Substitutions in a minibinder against a DUF3263 domain-containing protein

The target was a DUF3263 domain-containing protein from Alphaproteobacteria.

Target sequence: MAPPRPLTEDDAVNIWIARWIRVRPTELVRRYGCDPRRLYEIWEEVRFPGSRATALRIFQDRYPGLDTRIDPGPHRRVSTAPHPAQMSLFSDT

Starting binder sequence: SLRNLSRQDRLILDIFLDLLRELERRGYSRREIRRHLRSFYDFFRIFISNPDVARFMRRYRRRYA

Here is the predicted structure of the unmutated complex.
């Protein structure tokens, strides 16, 4: 199996911005040729920990006014129990 | 054509149009609008699967040359 391409800080910035307009993680995997764990390491701020702040600054500069239409906060995927209004991401109807 | 876009292509196009409207509302010059649209296209083109969407964005950018 060919080794995945190493992600850069610029990639991490782009991955944040793409997360924010709802690009699917599977599309990011396809486009960056990386294991999905690399994306979540970025979103959990384990890798490239300054990239979210950088991405938000870039987003606001390049796309004025659109920052009110995104959720730029940190990723927290551990709230399955304490958020019952959103029973899960896939069954809240 | 722009009729049968994937959900992702539709989202990117919708955000592109929102950006365009916001820049016009803020009174940006034509040169500034072109620059911002170029930045949007350069960034998001890797996520676009339908080439008609990419072509559409390039045409809008040229309108602000």
């Amino acid at each position: 199996m060919a080794p995945p391409r190493p992600l850069t800080e610029d990639d991490a910035v782009n991955i944040w911005i793409a997360r924010w307009i709802r690009v699917r993680p599977t599309e990011l995997v396809r486009r960056y040729g990386c294991d999905p764990r690399r994306l979540y390491e970025i979103w959990e701020e384990v890798r490239f920990p300054g990239s979210r702040a950088t991405a938000l600054r870039i987003f606001q500069d390049r796309y004025p006014g659109l920052d009110t239409r995104i959720d730029p906060g940190p990723h927290r995927r551990v709230s399955t129990a304490p958020h019952p209004a959103q029973m899960s991401l896939f069954s809240d109807t | 054509s722009l009729r049968n876009l994937s959900r992702q292509d539709r989202l990117i196009l919708d955000i592109f149009l929102d950006l365009l409207r916001e820049l016009e509302r803020r009174g940006y010059s034509r040169r500034e609008i072109r620059r911002h649209l170029r930045s949007f296209y350069d960034f998001f083109r890797i996520f676009i699967s339908n080439p008609d969407v990419a072509r559409f964005m390039r045409r809008y950018r040229r309108r602000y040359a």

All structures and changes in binding described here were predicted by computer, and none was measured at the bench.

1. The first variant carried Y28T, in a binder loop where Tyr28 rested against the target's Pro64. Predicted binding was essentially unchanged, and the starting design remained the incumbent. Thr28 made no lasting contact with the target, which suggested that the tyrosine's contact had contributed little.

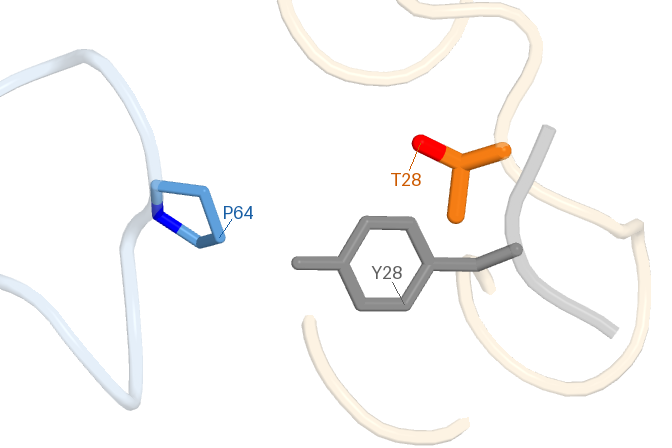
Y28T beside target Pro64, with the old side chain in gray, the new one in orange and the target in blue. The close-ups each come from a single predicted structure, whose polar contacts are dashed; a bond that most other predictions lack is treated as absent in the text.

2. L11R replaced a leucine in the binder's first helix that touched target Ile21 and Arg22. The predicted gain was large, and this variant became the incumbent. Arg11 kept both contacts and added a hydrogen bond to the backbone of target Arg22. Its long carbon chain probably stood in for leucine while its polar tip supplied the new bond.

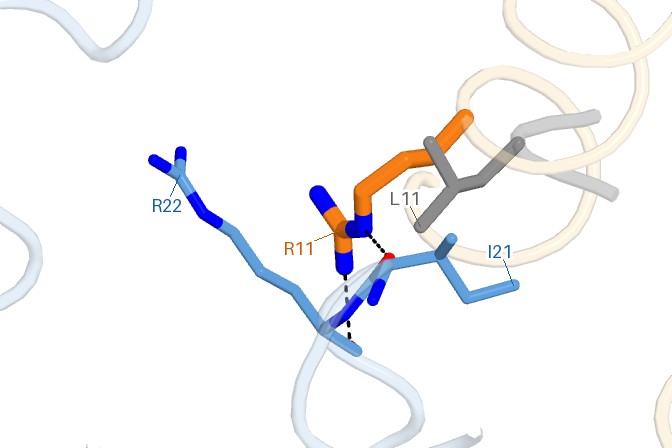
L11R with target Ile21 and Arg22.

3. L19V and F44Y came together. Binder Leu19, in the first helix, lay against target Tyr63 and Leu66, while Phe44, in the second, met target Ile21 and Tyr63. The result was a large predicted loss. The binder could not be placed reliably, so no new contacts could be read. A shorter side chain or an added hydroxyl may have disturbed this hydrophobic patch.

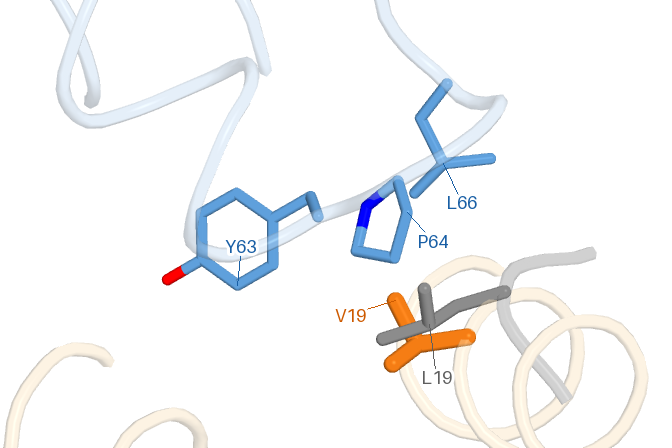
L19V with target Tyr63, Pro64 and Leu66.

4. R26G changed a first-helix arginine that only grazed target Pro64 and Gly65, and F43Y changed a second-helix ring lying on target Asn14 and Ile17. The predicted effect was strongly negative. Gly26 had no stable contact, and Tyr43 kept both partners and added target Arg62. Binder Arg11 moved its backbone hydrogen bond from target Arg22 to Arg69. The hydroxyl may have shifted the fit, or glycine may have loosened the helix.

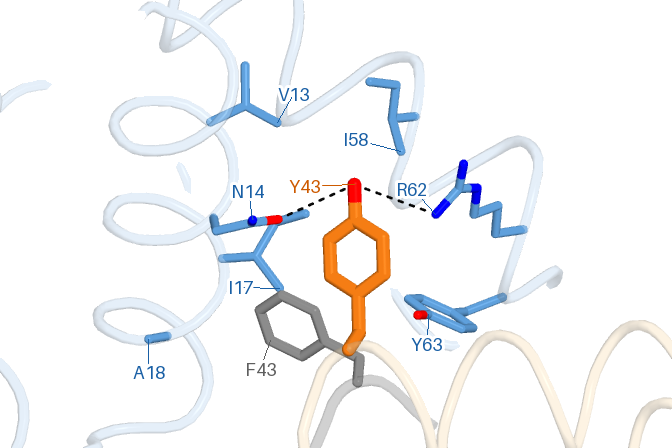
F43Y among target residues including Asn14, Ile17 and Arg62.

5. Q8N was paired with F47L. Gln8, in the binder's first helix, touched target Val23 and hydrogen-bonded to the backbone of Arg24. Phe47, in the second helix, sat among target Ala18, Val23, Leu28 and Arg31. A large predicted loss followed, with no dependable model of the complex. Both substitutions shortened a side chain, so either could have left its partners out of reach.

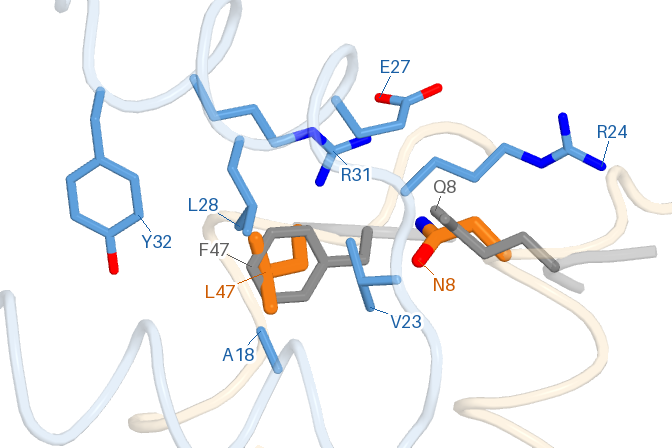
F47L and Q8N with target Ala18, Val23, Arg24, Leu28 and Arg31.

6. I12F and I15L altered two first-helix isoleucines facing target Ile21, which Ile12 only brushed and Ile15 contacted fully. The predicted effect was positive, and both substitutions passed into the new incumbent. Phe12 lay against target Ile21 and Val23, while Leu15 reached Ile21, Leu66 and Arg69. Binder Gln8 also gained a hydrogen bond to target Glu27. Broader hydrophobic coverage was the likely reason, though neither substitution could be credited alone.

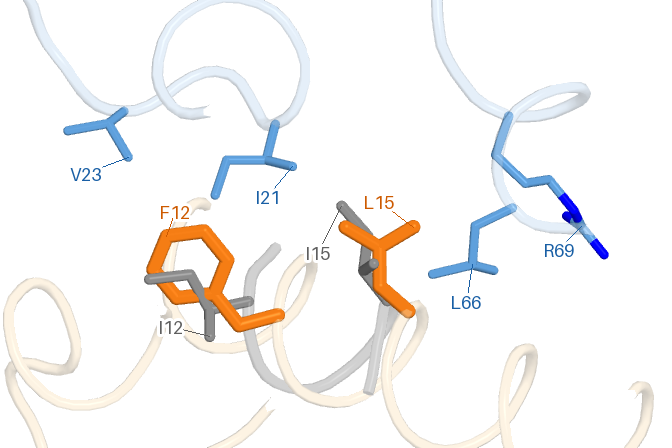
I15L and I12F with target Ile21, Val23, Leu66 and Arg69.

7. The next variant combined Q8R and H36V. Binder Gln8 hydrogen-bonded to target Glu27 and the Arg24 backbone. His36, in the second helix, touched target Arg62 and Pro64 and bonded to the Arg62 backbone. The pair brought a large predicted loss. Arg8 bonded to the backbone of target Arg22 but lay against the positively charged Arg24, and Val36 scarcely reached the target. Charge repulsion and lost packing were both plausible causes.

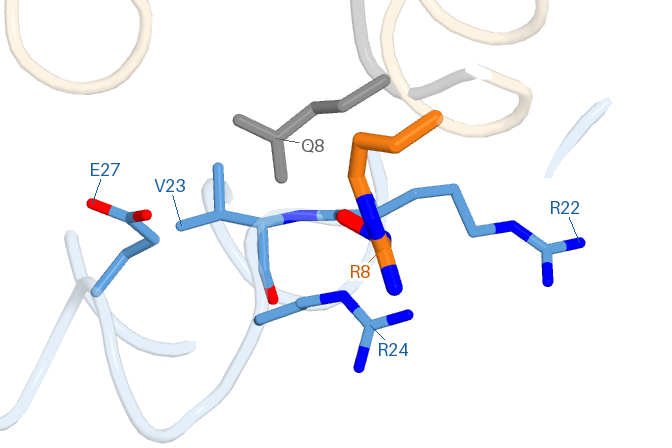
Q8R with target Arg22, Val23, Arg24 and Glu27.

8. L19D put aspartate in place of the binder leucine that contacted target Tyr63 and Leu66. Its predicted effect was strongly negative, and no trustworthy bound arrangement emerged. Burying a carboxylate against nonpolar side chains strips it of water without compensation, which probably made it unsuitable here.

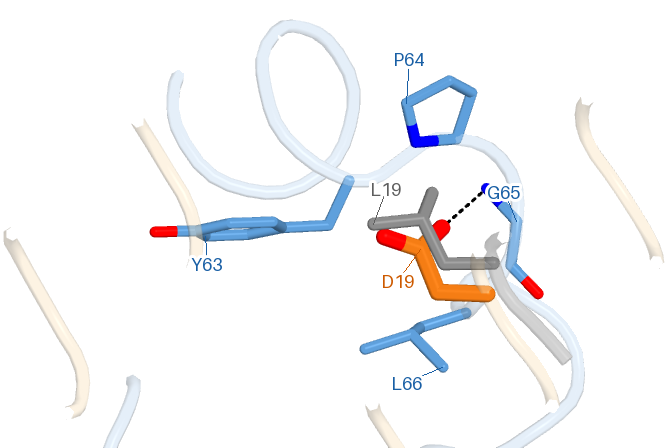
L19D with target Tyr63, Pro64, Gly65 and Leu66.

9. L15F and L19I changed two first-helix leucines, the former touching target Ile21, Leu66 and Arg69 and the latter Tyr63 and Leu66. The predicted loss was large. Phe15 lost target Arg69, Ile19 kept both partners, and binder Gln8 lost its bond to target Glu27. Since both new residues were hydrophobic, side-chain shape seemed to matter at one or both positions.

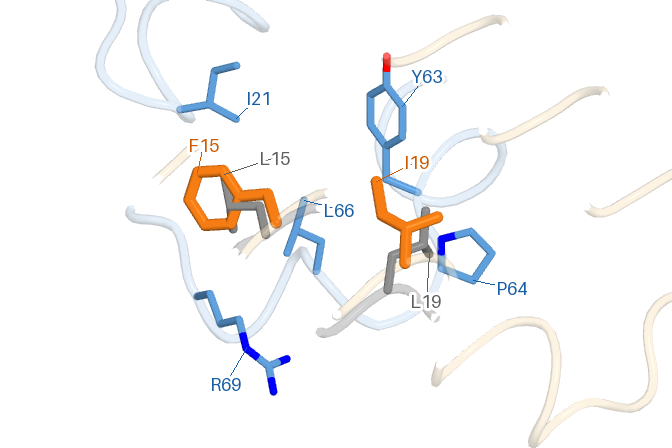
L15F and L19I with target Ile21, Tyr63, Leu66 and Arg69.

10. E22N replaced a first-helix glutamate next to target Gly65, and I46W a second-helix isoleucine against target Arg31. The predicted effect was neutral, so the incumbent stayed. Asn22 kept its contact and added a hydrogen bond to the backbone of target Pro64, while Trp46 still met Arg31. The extra bond and larger ring apparently offered no net benefit.

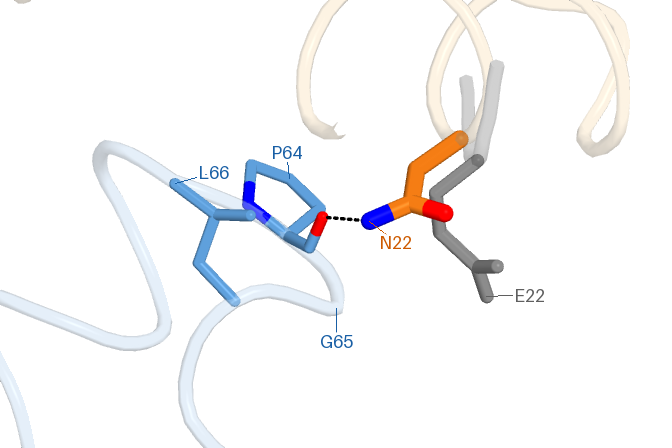
E22N with target Pro64, Gly65 and Leu66.

11. F43V was made alone, at a binder phenylalanine that by then spanned target Asn14, Ile17, Ala18 and Ile21. It produced a large predicted loss. Val43 had none of those contacts and only skimmed target Arg62 and Tyr63. Valine was probably too short to cover the face of the target helix as the ring had.

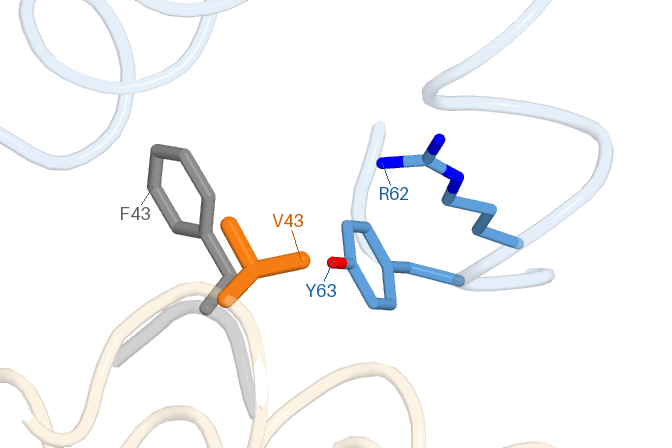
F43V with target Arg62 and Tyr63, the old binder laid onto the new pose.

12. E22H came with Y60I. Binder Glu22 touched target Gly65, whereas Tyr60, in the third helix, had no consistent partner on the target. There was a predicted gain, and the variant took over as incumbent. His22 contacted both Pro64 and Gly65 of the target, and Ile60 stayed out of the interface. The histidine ring may have fitted this loop better, but an effect of Ile60 on the binder's own fold could not be excluded.

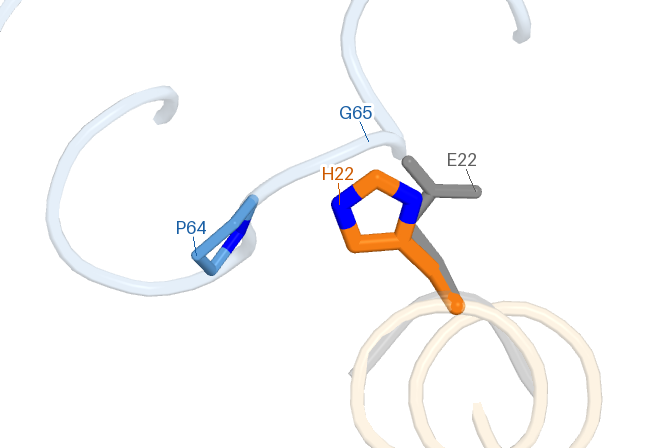
E22H with target Pro64 and Gly65.

13. Q8Y and R11Y placed two tyrosines in the first helix. In the incumbent, Gln8 made only glancing contact around target Val23 and Arg24, and Arg11 lay against target Arg22 despite their like charges. The predicted effect was negative. Tyr8 touched Val23 and Arg24 and bonded to the latter's backbone, and Tyr11 met target Ile21 and Arg22. However, binder Leu23 lost target Pro64 and binder Phe44 lost target Tyr63, so the rings may have gained local contact at the expense of the wider fit.

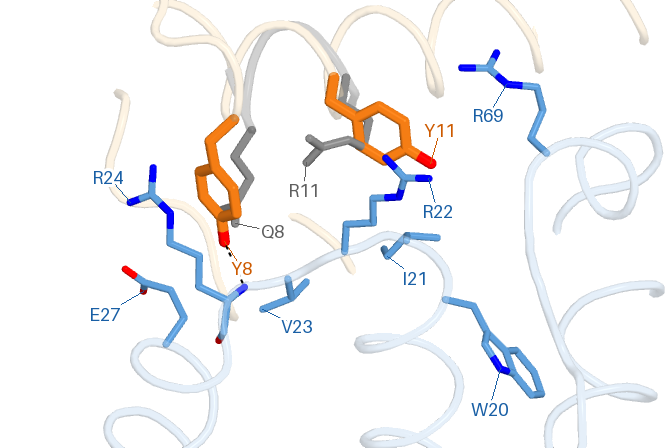
R11Y and Q8Y with target Ile21, Arg22, Val23 and Arg24.

14. F47I exchanged the binder ring that lay among target Ala18, Val23, Glu27, Leu28 and Arg31. The outcome was a large predicted loss. Of those partners, Ile47 retained only Val23, suggesting that a smaller, branched side chain could not fill the site.

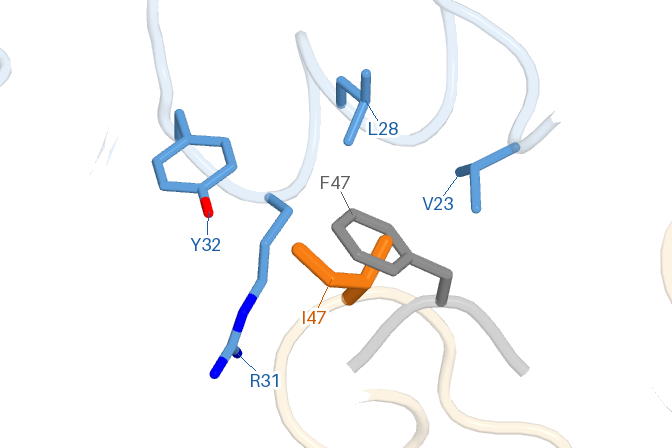
F47I with target Val23, Leu28, Arg31 and Tyr32, the old binder laid onto the new pose.

15. F43W enlarged the binder ring that covered target Asn14, Ile17, Ala18 and Ile21. The predicted effect was strongly negative. Trp43 formed a hydrogen bond to Asn14 but lost Ile21, and binder Leu23, Ser39 and Phe47 also gave up contacts. The bulkier ring probably displaced the binder. Together with the valine and tyrosine variants, this pointed to a site closely matched to phenylalanine.

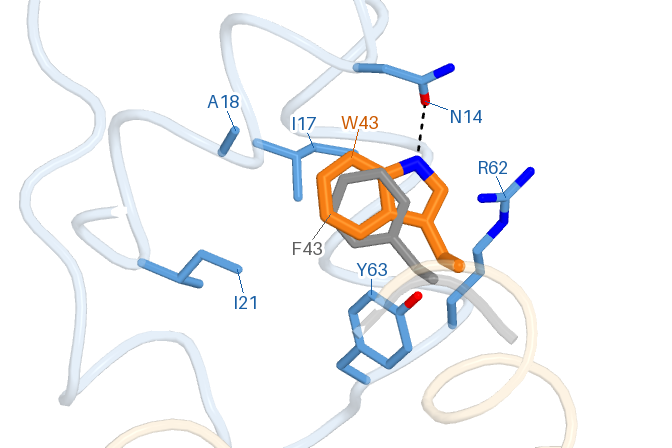
F43W with target Asn14, Ile17, Ala18 and Ile21.

16. D18K and F40R were introduced together. Asp18, in the binder's first helix, formed a salt bridge with target Arg69, and Phe40, in the second, leaned on target Tyr63 and Leu66. A large predicted loss resulted, and the binder's position became uncertain. Lysine could have turned attraction into repulsion, and arginine could have brought charge into a hydrophobic patch, but their effects were not separated.

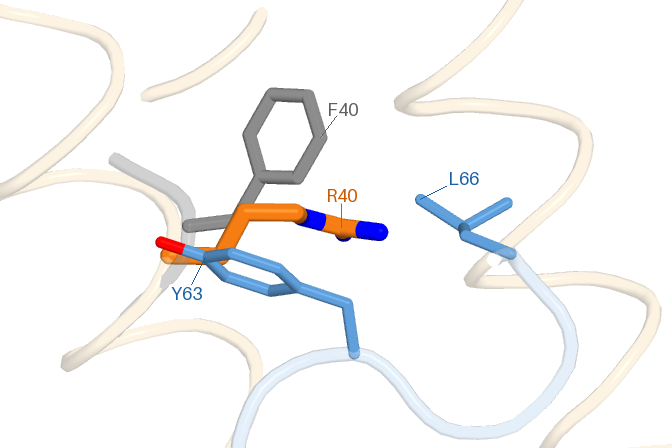
F40R with target Tyr63 and Leu66, the variant laid onto the earlier design's pose.

17. R7T and F12V both fell in the first helix, where Arg7 had no persistent target contact and Phe12 touched target Ile21. The predicted loss was large. Neither new residue held a contact, and binder Leu23, Ser39 and Phe43 lost some of theirs. Removal of the ring seemed the likelier cause, although threonine, which is poorly suited to helices, may have contributed.

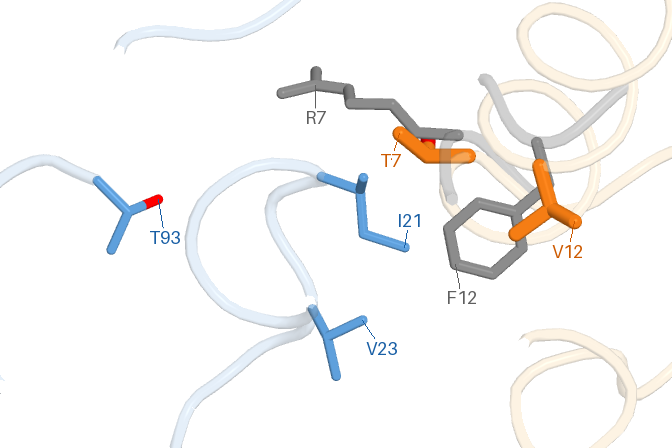
F12V and R7T with target Ile21, Val23 and Thr93.

18. H36Y and F47Y both lay in the second helix. His36 bonded to the backbone of target Arg62 and touched Pro64, and Phe47 contacted target Ala18, Val23, Glu27, Leu28 and Arg31. Neither a clear gain nor a loss was predicted, and the incumbent was retained. Tyr36 met Arg62 and Pro64 without the hydrogen bond, while Tyr47 kept Val23, Leu28 and Arg31. Keeping a ring at each position may have preserved enough packing.

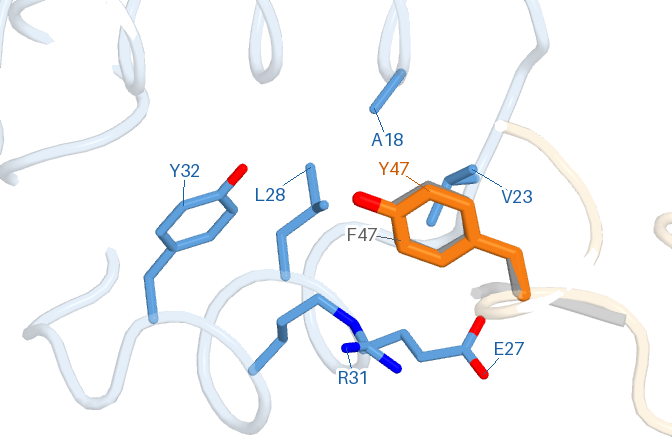
F47Y with target Ala18, Val23, Glu27, Leu28 and Arg31.

The best design overall was variant 12, which carried L11R, I12F, I15L, E22H and Y60I. It showed a large predicted gain over the start, and its interface was modelled with confidence.

Final binder sequence: SLRNLSRQDRRFLDLFLDLLRHLERRGYSRREIRRHLRSFYDFFRIFISNPDVARFMRRIRRRYA

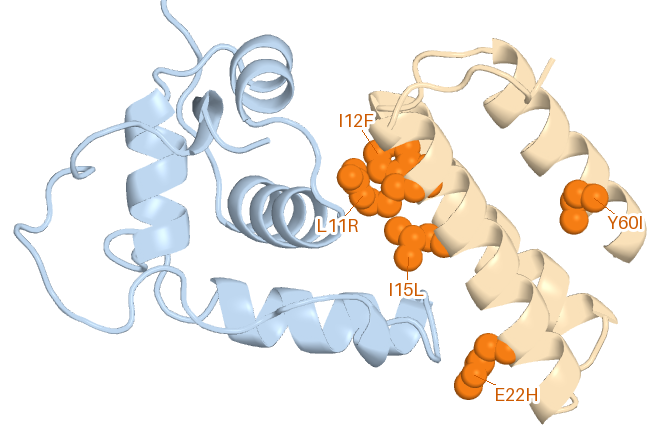
The whole final complex, with the target in pale blue, the binder in pale orange and the side chains that differ from the start as orange spheres.

Against this target, the predictions favored two helices presenting a closely fitted hydrophobic face. Binder Phe12, Leu15, Leu19, Phe40 and Phe44 covered the patch formed by target Ile21, Tyr63 and Leu66. Single substitutions gave the clearest evidence for keeping Leu19 uncharged, Phe43 against the target helix from Asn14 to Ile21, and a ring at binder position 47 beside target Val23, Leu28 and Arg31.

Around that core, the predictions favored arginine at binder position 11, next to target Arg22, and designs with histidine at 22 and histidine or tyrosine at 36, near target Pro64. The best design also kept Asp18 opposite target Arg69. Binder positions 28 and 46 appeared more tolerant.

The predictions argued against charge in the hydrophobic patch, small branched residues in place of the interface rings, and anything larger than phenylalanine at binder position 43. Positive charge at binder positions 8 and 18, facing target arginines, also looked unfavorable, though it was seen only in paired substitutions. An added hydrogen bond did not make up for poorer packing in these models.